# Substitutions in a minibinder against a Caldilineaceae monooxygenase

The target is an antibiotic biosynthesis monooxygenase from a Caldilineaceae bacterium, or possibly one domain of it.

Target sequence: MAYFATFQGTAAEEHIDTVHEAVRILEQESQGQPGLIRYEFYQSAENPAIFLLFTIWESAADLRAHVASDAHERHVASLPQGAWAIPPVKTDWLRLD

The site combines a helical stretch, running from about A60 to A77, with a loop carrying W84 and P87 and strand residues including F7, F41 and K90. The binder has 90 residues.

Starting binder: SESPAERLLRRSEEVKEDVVEILKSMGVTKADEIPPEFETPDYDIRARKYGDRYLVTVFPNDPDDPEDGLFFYPFFFPDNVDNAEPAYSP

Backbone model:
């Protein structure tokens, strides 16, 4: 059964543009990961510091493999200290039938 | 009650303190002494250098534990292991 997860964080004000560029690149580089169905970043229209990642995977193990991948590690390593004022928090979702 | 963000901050600090204590018990006090990959009873730990910092990624052995719902905890280690800081990421 597909695994639905979102991540929402708030960038520090001085790092909004840096976070925006970093997550744009991460979205591009994440395409083609095993088990990936959807991987999309969004910026809040009301508060530009807020970013949402919406993901759908064939399984939770596929997301675990993604966070362990070299592409993801390079993303984490690219960010300055304190990039996130509020850290990205994962939420798991169940599809409504 | 504790919000999901507050839990992440608390758990990140707890995991950091655990890992620092483990490293010190191994005689490691400097970031460049950290083994590139090793296992403990509670964690699988990976360390890799990026520029002048080490990214230490901590993977809890039970990723389905509700306390550890993020699958991993990354930290930047500058020089001394006591100065490790969370490297939060989606």
């Amino acid at each position: 059964m597909a695994y639905f997860a979102t991540f929402q964080g708030t960038a520090a004000e001085e790092h909004i543009d840096t976070v925006h560029e970093a997550v744009r690149i991460l979205e591009q580089e994440s395409q083609g990961q095993p088990g990936l169905i959807r991987y999309e970043f969004y910026q809040s229209a009301e508060n530009p510091a807020i970013f949402l990642l919406f993901t759908i995977w064939e399984s939770a193990a596929d997301l675990r493999a993604h966070v362990a991948s070299d592409a993801h590690e390079r993303h984490v390593a690219s960010l300055p200290q304190g990039a996130w004022a509020i850290p990205p928090v994962k939420t798991d979702w169940l599809r409504l039938d | 009650s504790e919000s999901p963000a507050e839990r992440l901050l608390r758990r990140s600090e707890e995991v950091k303190e655990d890992v620092v204590e483990i490293l010190k018990s191994m005689g490691v006090t400097k970031a460049d002494e950290i083994p590139p990959e090793f296992e403990t009873p509670d964690y699988d730990i990976r360390a890799r250098k990026y520029g002048d910092r080490y990214l230490v990624t901590v993977f809890p052995n039970d990723p389905d534990d509700p306390e550890d719902g993020l699958f991993f905890y990354p930290f930047f280690f500058p020089d001394n292991v006591d100065n490790a800081e969370p490297a939060y990421s989606p």

All structures here are computed, and so is every verdict on whether binding rises, falls or holds; nothing is measured. Each step is compared with the parent sequence, the best design up to that point.

## Step 1: R46S/F76I

In which direction does R46S/F76I push binding?

Prediction: Nowhere; it stays about level. In the binder's second strand, R46 gives up a salt bridge to target E73 and a hydrogen bond to the A68 backbone. In the fourth strand, isoleucine only grazes target A77, where F76 rested. A new salt bridge from binder D44 to target R64 may compensate. The parent sequence stays.

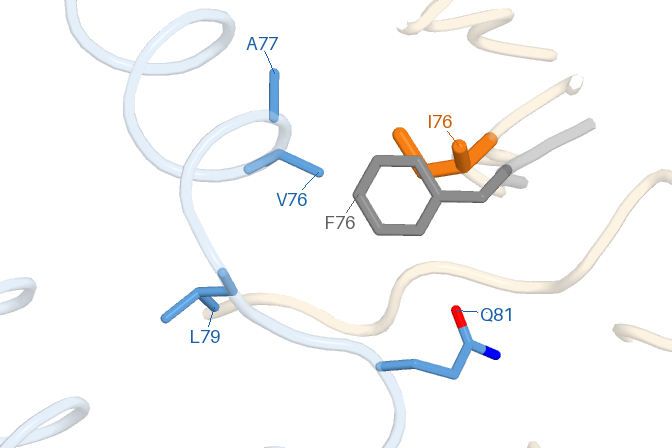
F76I near target V76, A77, L79 and Q81, with the old side chain gray, the new one orange and target residues blue. Throughout, dashed lines are the polar contacts of just the one model drawn; the discussion ignores those that don't recur across predictions.

## Step 2: F72D

Does F72D impair binding to the target?

Prediction: No; binding is left about intact. This fourth-strand phenylalanine lies against target V67 and H72, and aspartate keeps only V67. The ring seems dispensable here, but the substitution is not carried forward.

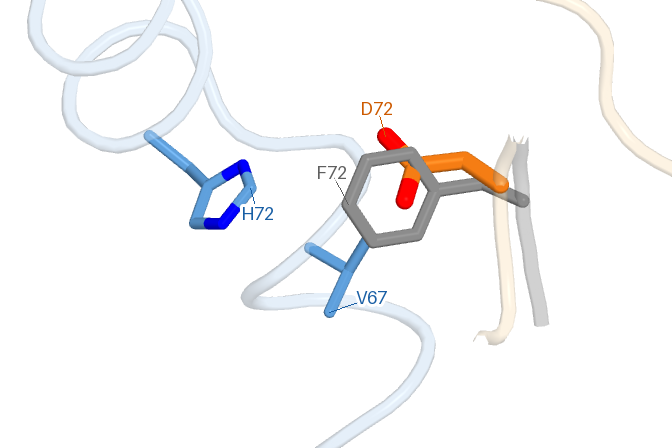
F72D beside target V67 and H72.

## Step 3: A5F

Does A5F weaken the interaction with the target?

Prediction: No, it is essentially unaffected. Alanine in the binder's first helix hardly reaches the target, whereas phenylalanine covers I86, P87 and V89. Binder Y88 and S89 lose hydrogen bonds to target W84 and H75, perhaps cancelling the gain. The parent sequence is unchanged.

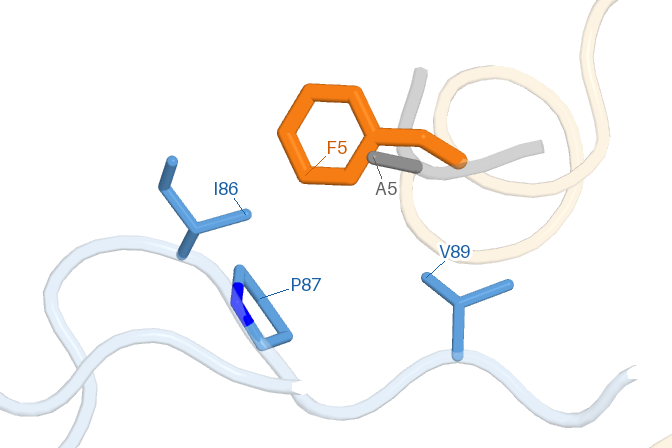
A5F beside target I86, P87 and V89.

## Step 4: R53M/F76L

Would the R53M/F76L variant bind less well than the parent sequence?

Prediction: Yes, far less well. In the parent, third-strand R53 donates hydrogen bonds to the backbone of target A77 and L79, and F76 rests on A77. The variant cannot be placed reliably, so its contacts are unknown. Methionine's side chain cannot donate such bonds, a possible cause, but neither substitution is isolated. Both are dropped.

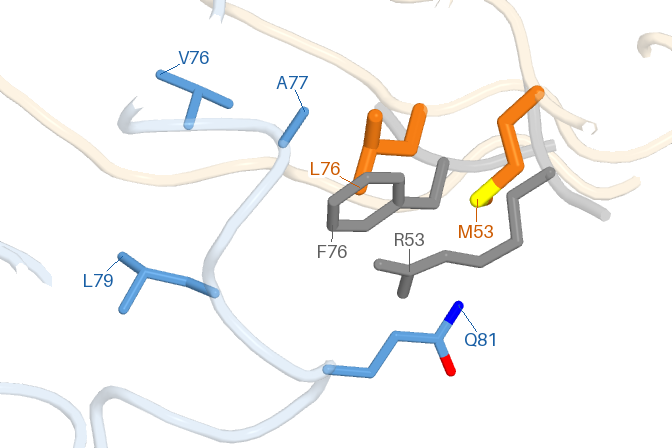
F76L and R53M with target V76, A77, L79 and Q81.

## Step 5: R53H/S89L

Which way does R53H/S89L move binding?

Prediction: Sharply downward. The shorter histidine makes no lasting contact in place of R53. In the binder's tail, leucine trades serine's hydrogen bond to target H75 and contact with V76 for packing against P87. Either loss could matter, and the pair is discarded.

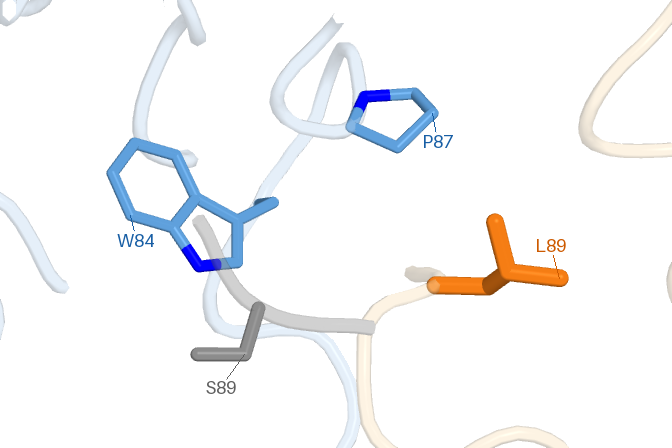
S89L near target W84 and P87, with the old binder overlaid on the new pose.

## Step 6: R53K/G69N

Is binding impaired by R53K/G69N?

Prediction: No, it is roughly preserved. Lysine also loses arginine's hydrogen bonds, and loop residue 69 loses its backbone bond to target K90. Those arginine bonds alone therefore seem unlikely to explain steps 4 and 5. Positive charge, which lysine retains, may count, although the accompanying substitutions differ. The parent sequence stands.

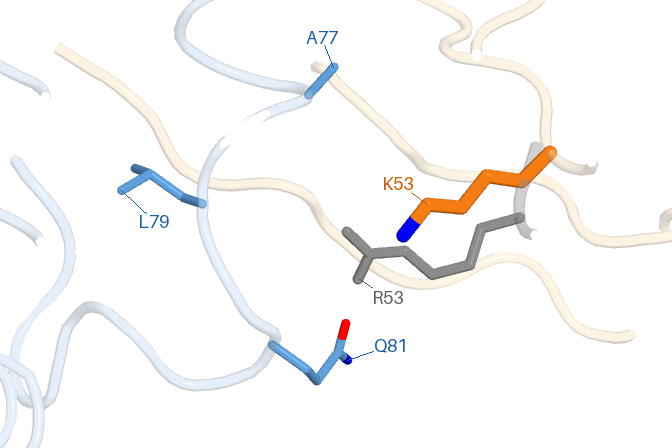
R53K near target A77, L79 and Q81.

## Step 7: P60V

Does P60V loosen the binder's hold on the target?

Prediction: No, the interaction tightens. Neither residue makes steady target contact from this third-strand position. Valine suits a strand better than proline, so the benefit may be structural. Elsewhere, binder D44 pairs with target R64 and binder P4 meets target V89, while some hydrogen bonds disappear. P60V joins the parent sequence.

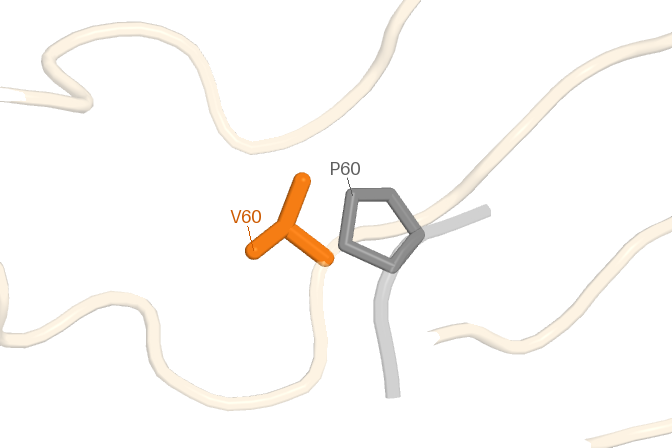
P60V, with no target residue close enough to be drawn.

## Step 8: G69Y/F76S

Would G69Y/F76S bind less well than the parent sequence?

Prediction: Yes, less well. Tyrosine forfeits glycine's backbone bond to target K90, and small, polar serine abandons F76's contacts with target V76 and A77. Binder F71 also leaves target L63 and R64. Since step 6 tolerates losing the K90 bond, reduced hydrophobic packing is the likelier cause. Neither substitution is kept.

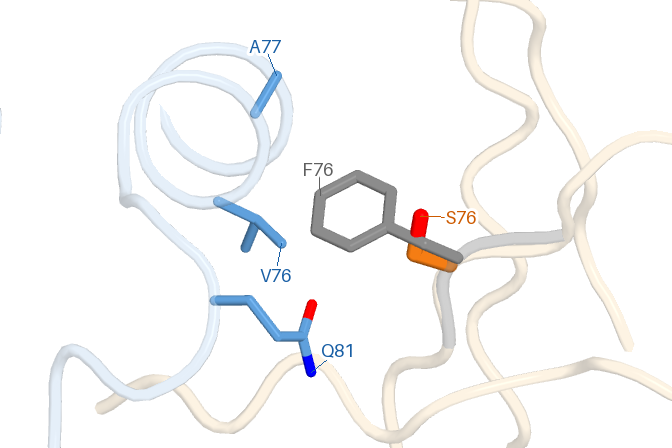
F76S near target V76, A77 and Q81.

## Step 9: L8N/L70Y

In which direction does L8N/L70Y shift binding?

Prediction: Downward. In the first helix, asparagine exchanges leucine's packing against target P87 for a hydrogen bond to the P88 backbone. Loop residue 70, previously marginal, now reaches target A60, R64 and K90, but binder G69 loses its bond to K90. The new contacts apparently fail to repay the losses, and the pair is set aside.

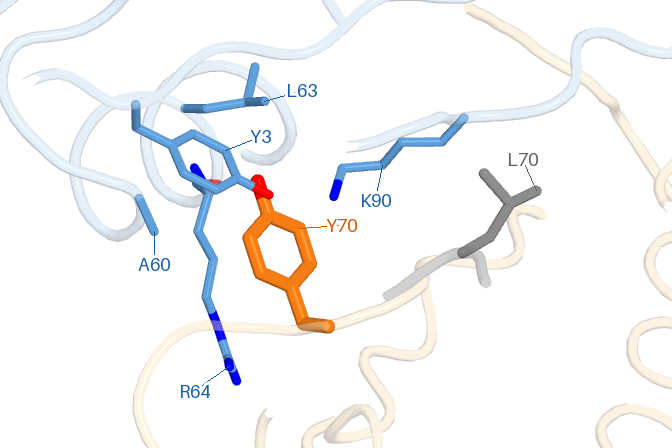
L70Y among target Y3, A60, L63, R64 and K90, with the old binder overlaid on the new pose.

## Step 10: A5L/L70A

Does A5L/L70A impair binding?

Prediction: No; it remains much the same. Leucine at position 5 covers target I86, P87 and V89, as phenylalanine does, again without a net gain. Alanine removes L70's faint contacts with target F7 and K90, which probably contribute little. The parent sequence is retained.

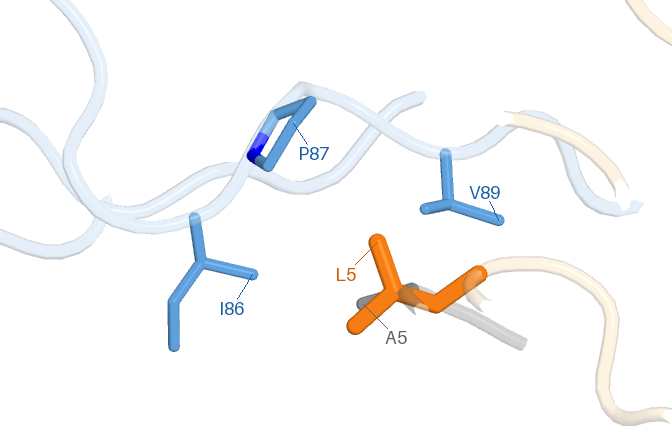
A5L beside target I86, P87 and V89.

## Step 11: R46N/Y50A

Does R46N/Y50A weaken the interaction?

Prediction: Yes, it weakens it. Both second-strand residues withdraw from the target helix: asparagine loses the salt bridge to E73, and alanine loses tyrosine's packing across E73, R74 and A77. Step 1 tolerates losing R46, which casts suspicion on Y50A or the combined loss. Both are left behind.

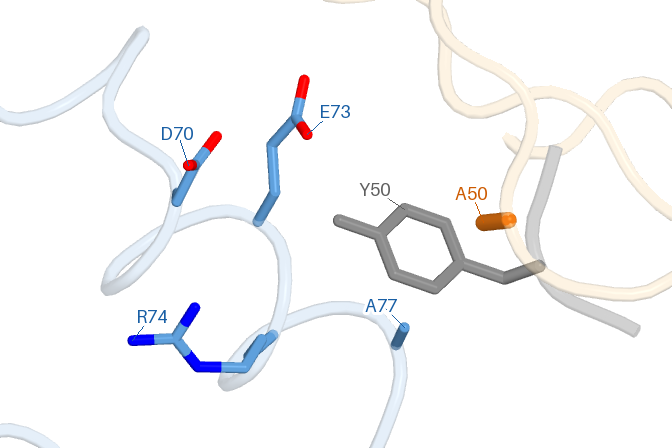
Y50A near target D70, E73, R74 and A77.

## Step 12: F71Y

Would the F71Y variant bind less well than the parent sequence?

Prediction: Yes, less well. Fourth-strand F71 nestles among target L63, R64, V67 and K90, whereas tyrosine only brushes K90. The added hydroxyl probably fits poorly in this largely nonpolar patch, and nothing takes the ring's place there. The parent keeps F71.

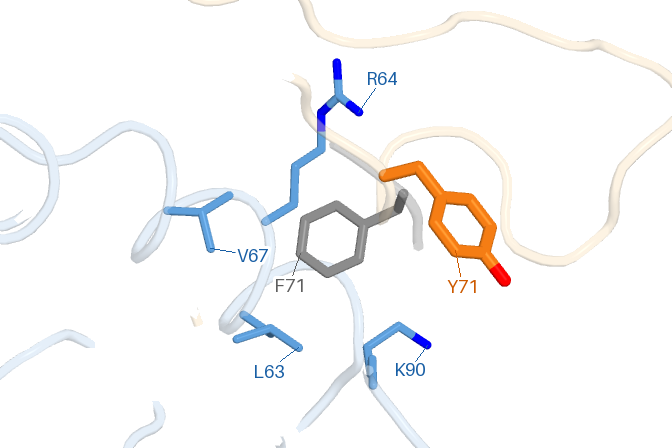
F71Y near target L63, R64, V67 and K90.

## Step 13: Y50R/F75M

Which way does Y50R/F75M push binding?

Prediction: Upward. Arginine forms a salt bridge with target E73 while still lying against A77, so it offers both reach and a charge suited to this acidic surface. Fourth-strand position 75 has no steady target contact before or after. Y50R is the more evident explanation, though F75M could act indirectly. Both enter the parent sequence.

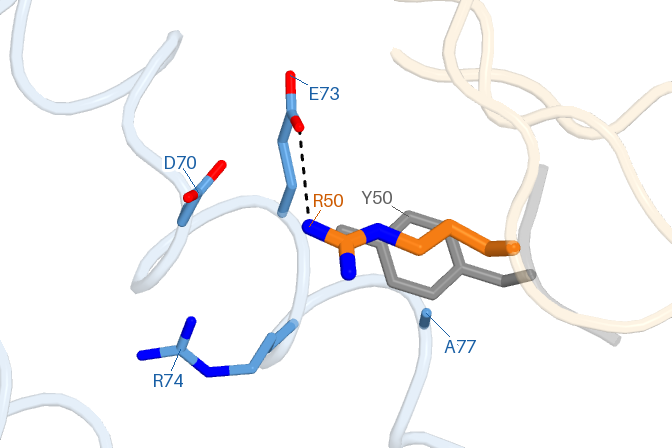
Y50R near target D70, E73, R74 and A77.

## Step 14: L70V/F71E

Is binding impaired by L70V/F71E?

Prediction: No, it improves. F71, by now touching only target K90, becomes a glutamate without steady contact. Valine at position 70 settles against target A60, L63 and R64, and its backbone hydrogen-bonds to Y3 and K90. The loop seems to rearrange so that valine fills the patch vacated in step 12. The substitutions share the credit and are carried forward.

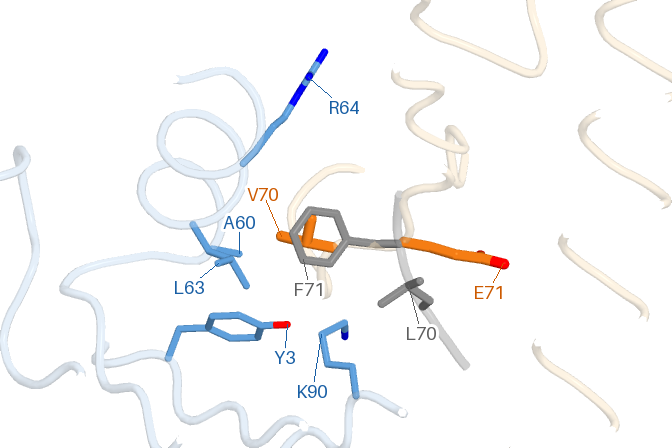
L70V and F71E with target Y3, A60, L63, R64 and K90, the old binder overlaid on the new pose.

## Step 15: L9Q/P74K

Does L9Q/P74K weaken the interaction?

Prediction: No, it is essentially unaffected. In the first helix, glutamine preserves leucine's contact with target P87. Lysine, replacing a barely engaged fourth-strand proline, meets target V76 and hydrogen-bonds to H72 and the V67 backbone. Binder S89 loses its own bond to H72, so this may be an even exchange. The parent sequence stays.

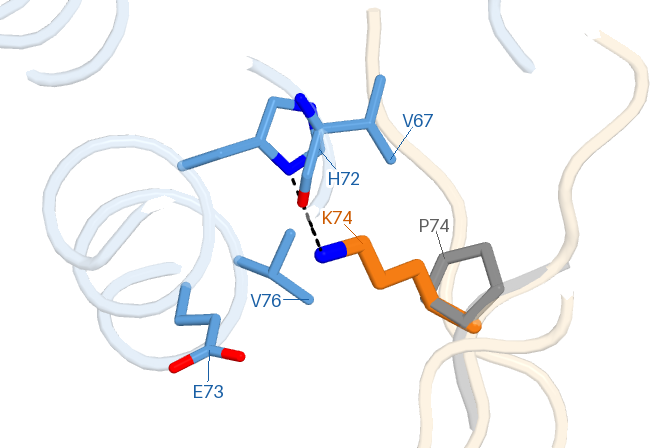
P74K near target V67, H72, E73 and V76.

## Step 16: L55F

Would L55F bind less well than the parent sequence?

Prediction: Yes, less well. Third-strand leucine touches target E73 and V76, while phenylalanine keeps only E73. Binder R46 and R50 lose salt bridges to target E73 and D70, although R48 gains one to D70. The larger ring may disturb this charged network. L55 is retained.

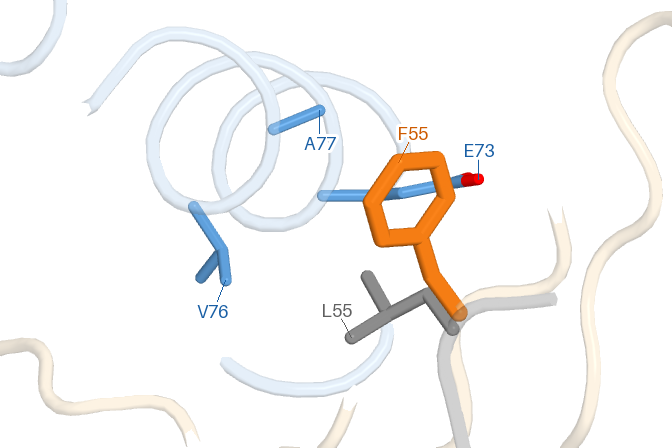
L55F near target E73, V76 and A77.

## What this target wants

The best design is that of step 14, carrying Y50R/P60V/L70V/F71E/F75M. It is predicted to bind far better than the starting binder, with a confidently modelled interface.

Final binder: SESPAERLLRRSEEVKEDVVEILKSMGVTKADEIPPEFETPDYDIRARKRGDRYLVTVFVNDPDDPEDGVEFYPMFFPDNVDNAEPAYSP

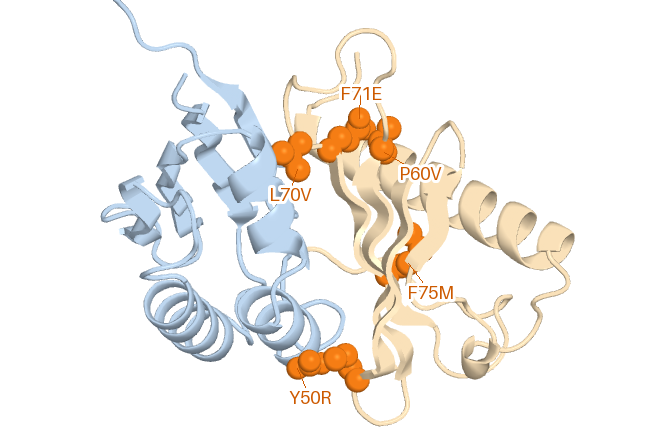
The final complex, with the target pale blue, the binder pale orange and side chains that differ from the start as orange spheres.

The predictions favor long, positive side chains facing the target's acidic helix: in the final model, binder R46 pairs with target E73 and binder R50 with target D70. Conversely, binder D44 answers target R64.

They also favor well-fitted hydrophobic contacts. Binder V70, accompanied by E71, covers target A60, L63 and R64 while its backbone bonds to Y3 and K90. Binder L55 and F76 cover target V76, binder L8 meets target P87, and binder P90, never varied, sits against target F7, F41 and L53. Away from the interface, valine is preferred to proline at binder position 60.

The predictions disfavor L55F and F71Y, and extra bulk at position 5 brings no evident gain. Less certainly, because these substitutions come in pairs, they advise against losing the positive charge at 53, shrinking 50 to alanine, or placing small polar residues at 8 and 76.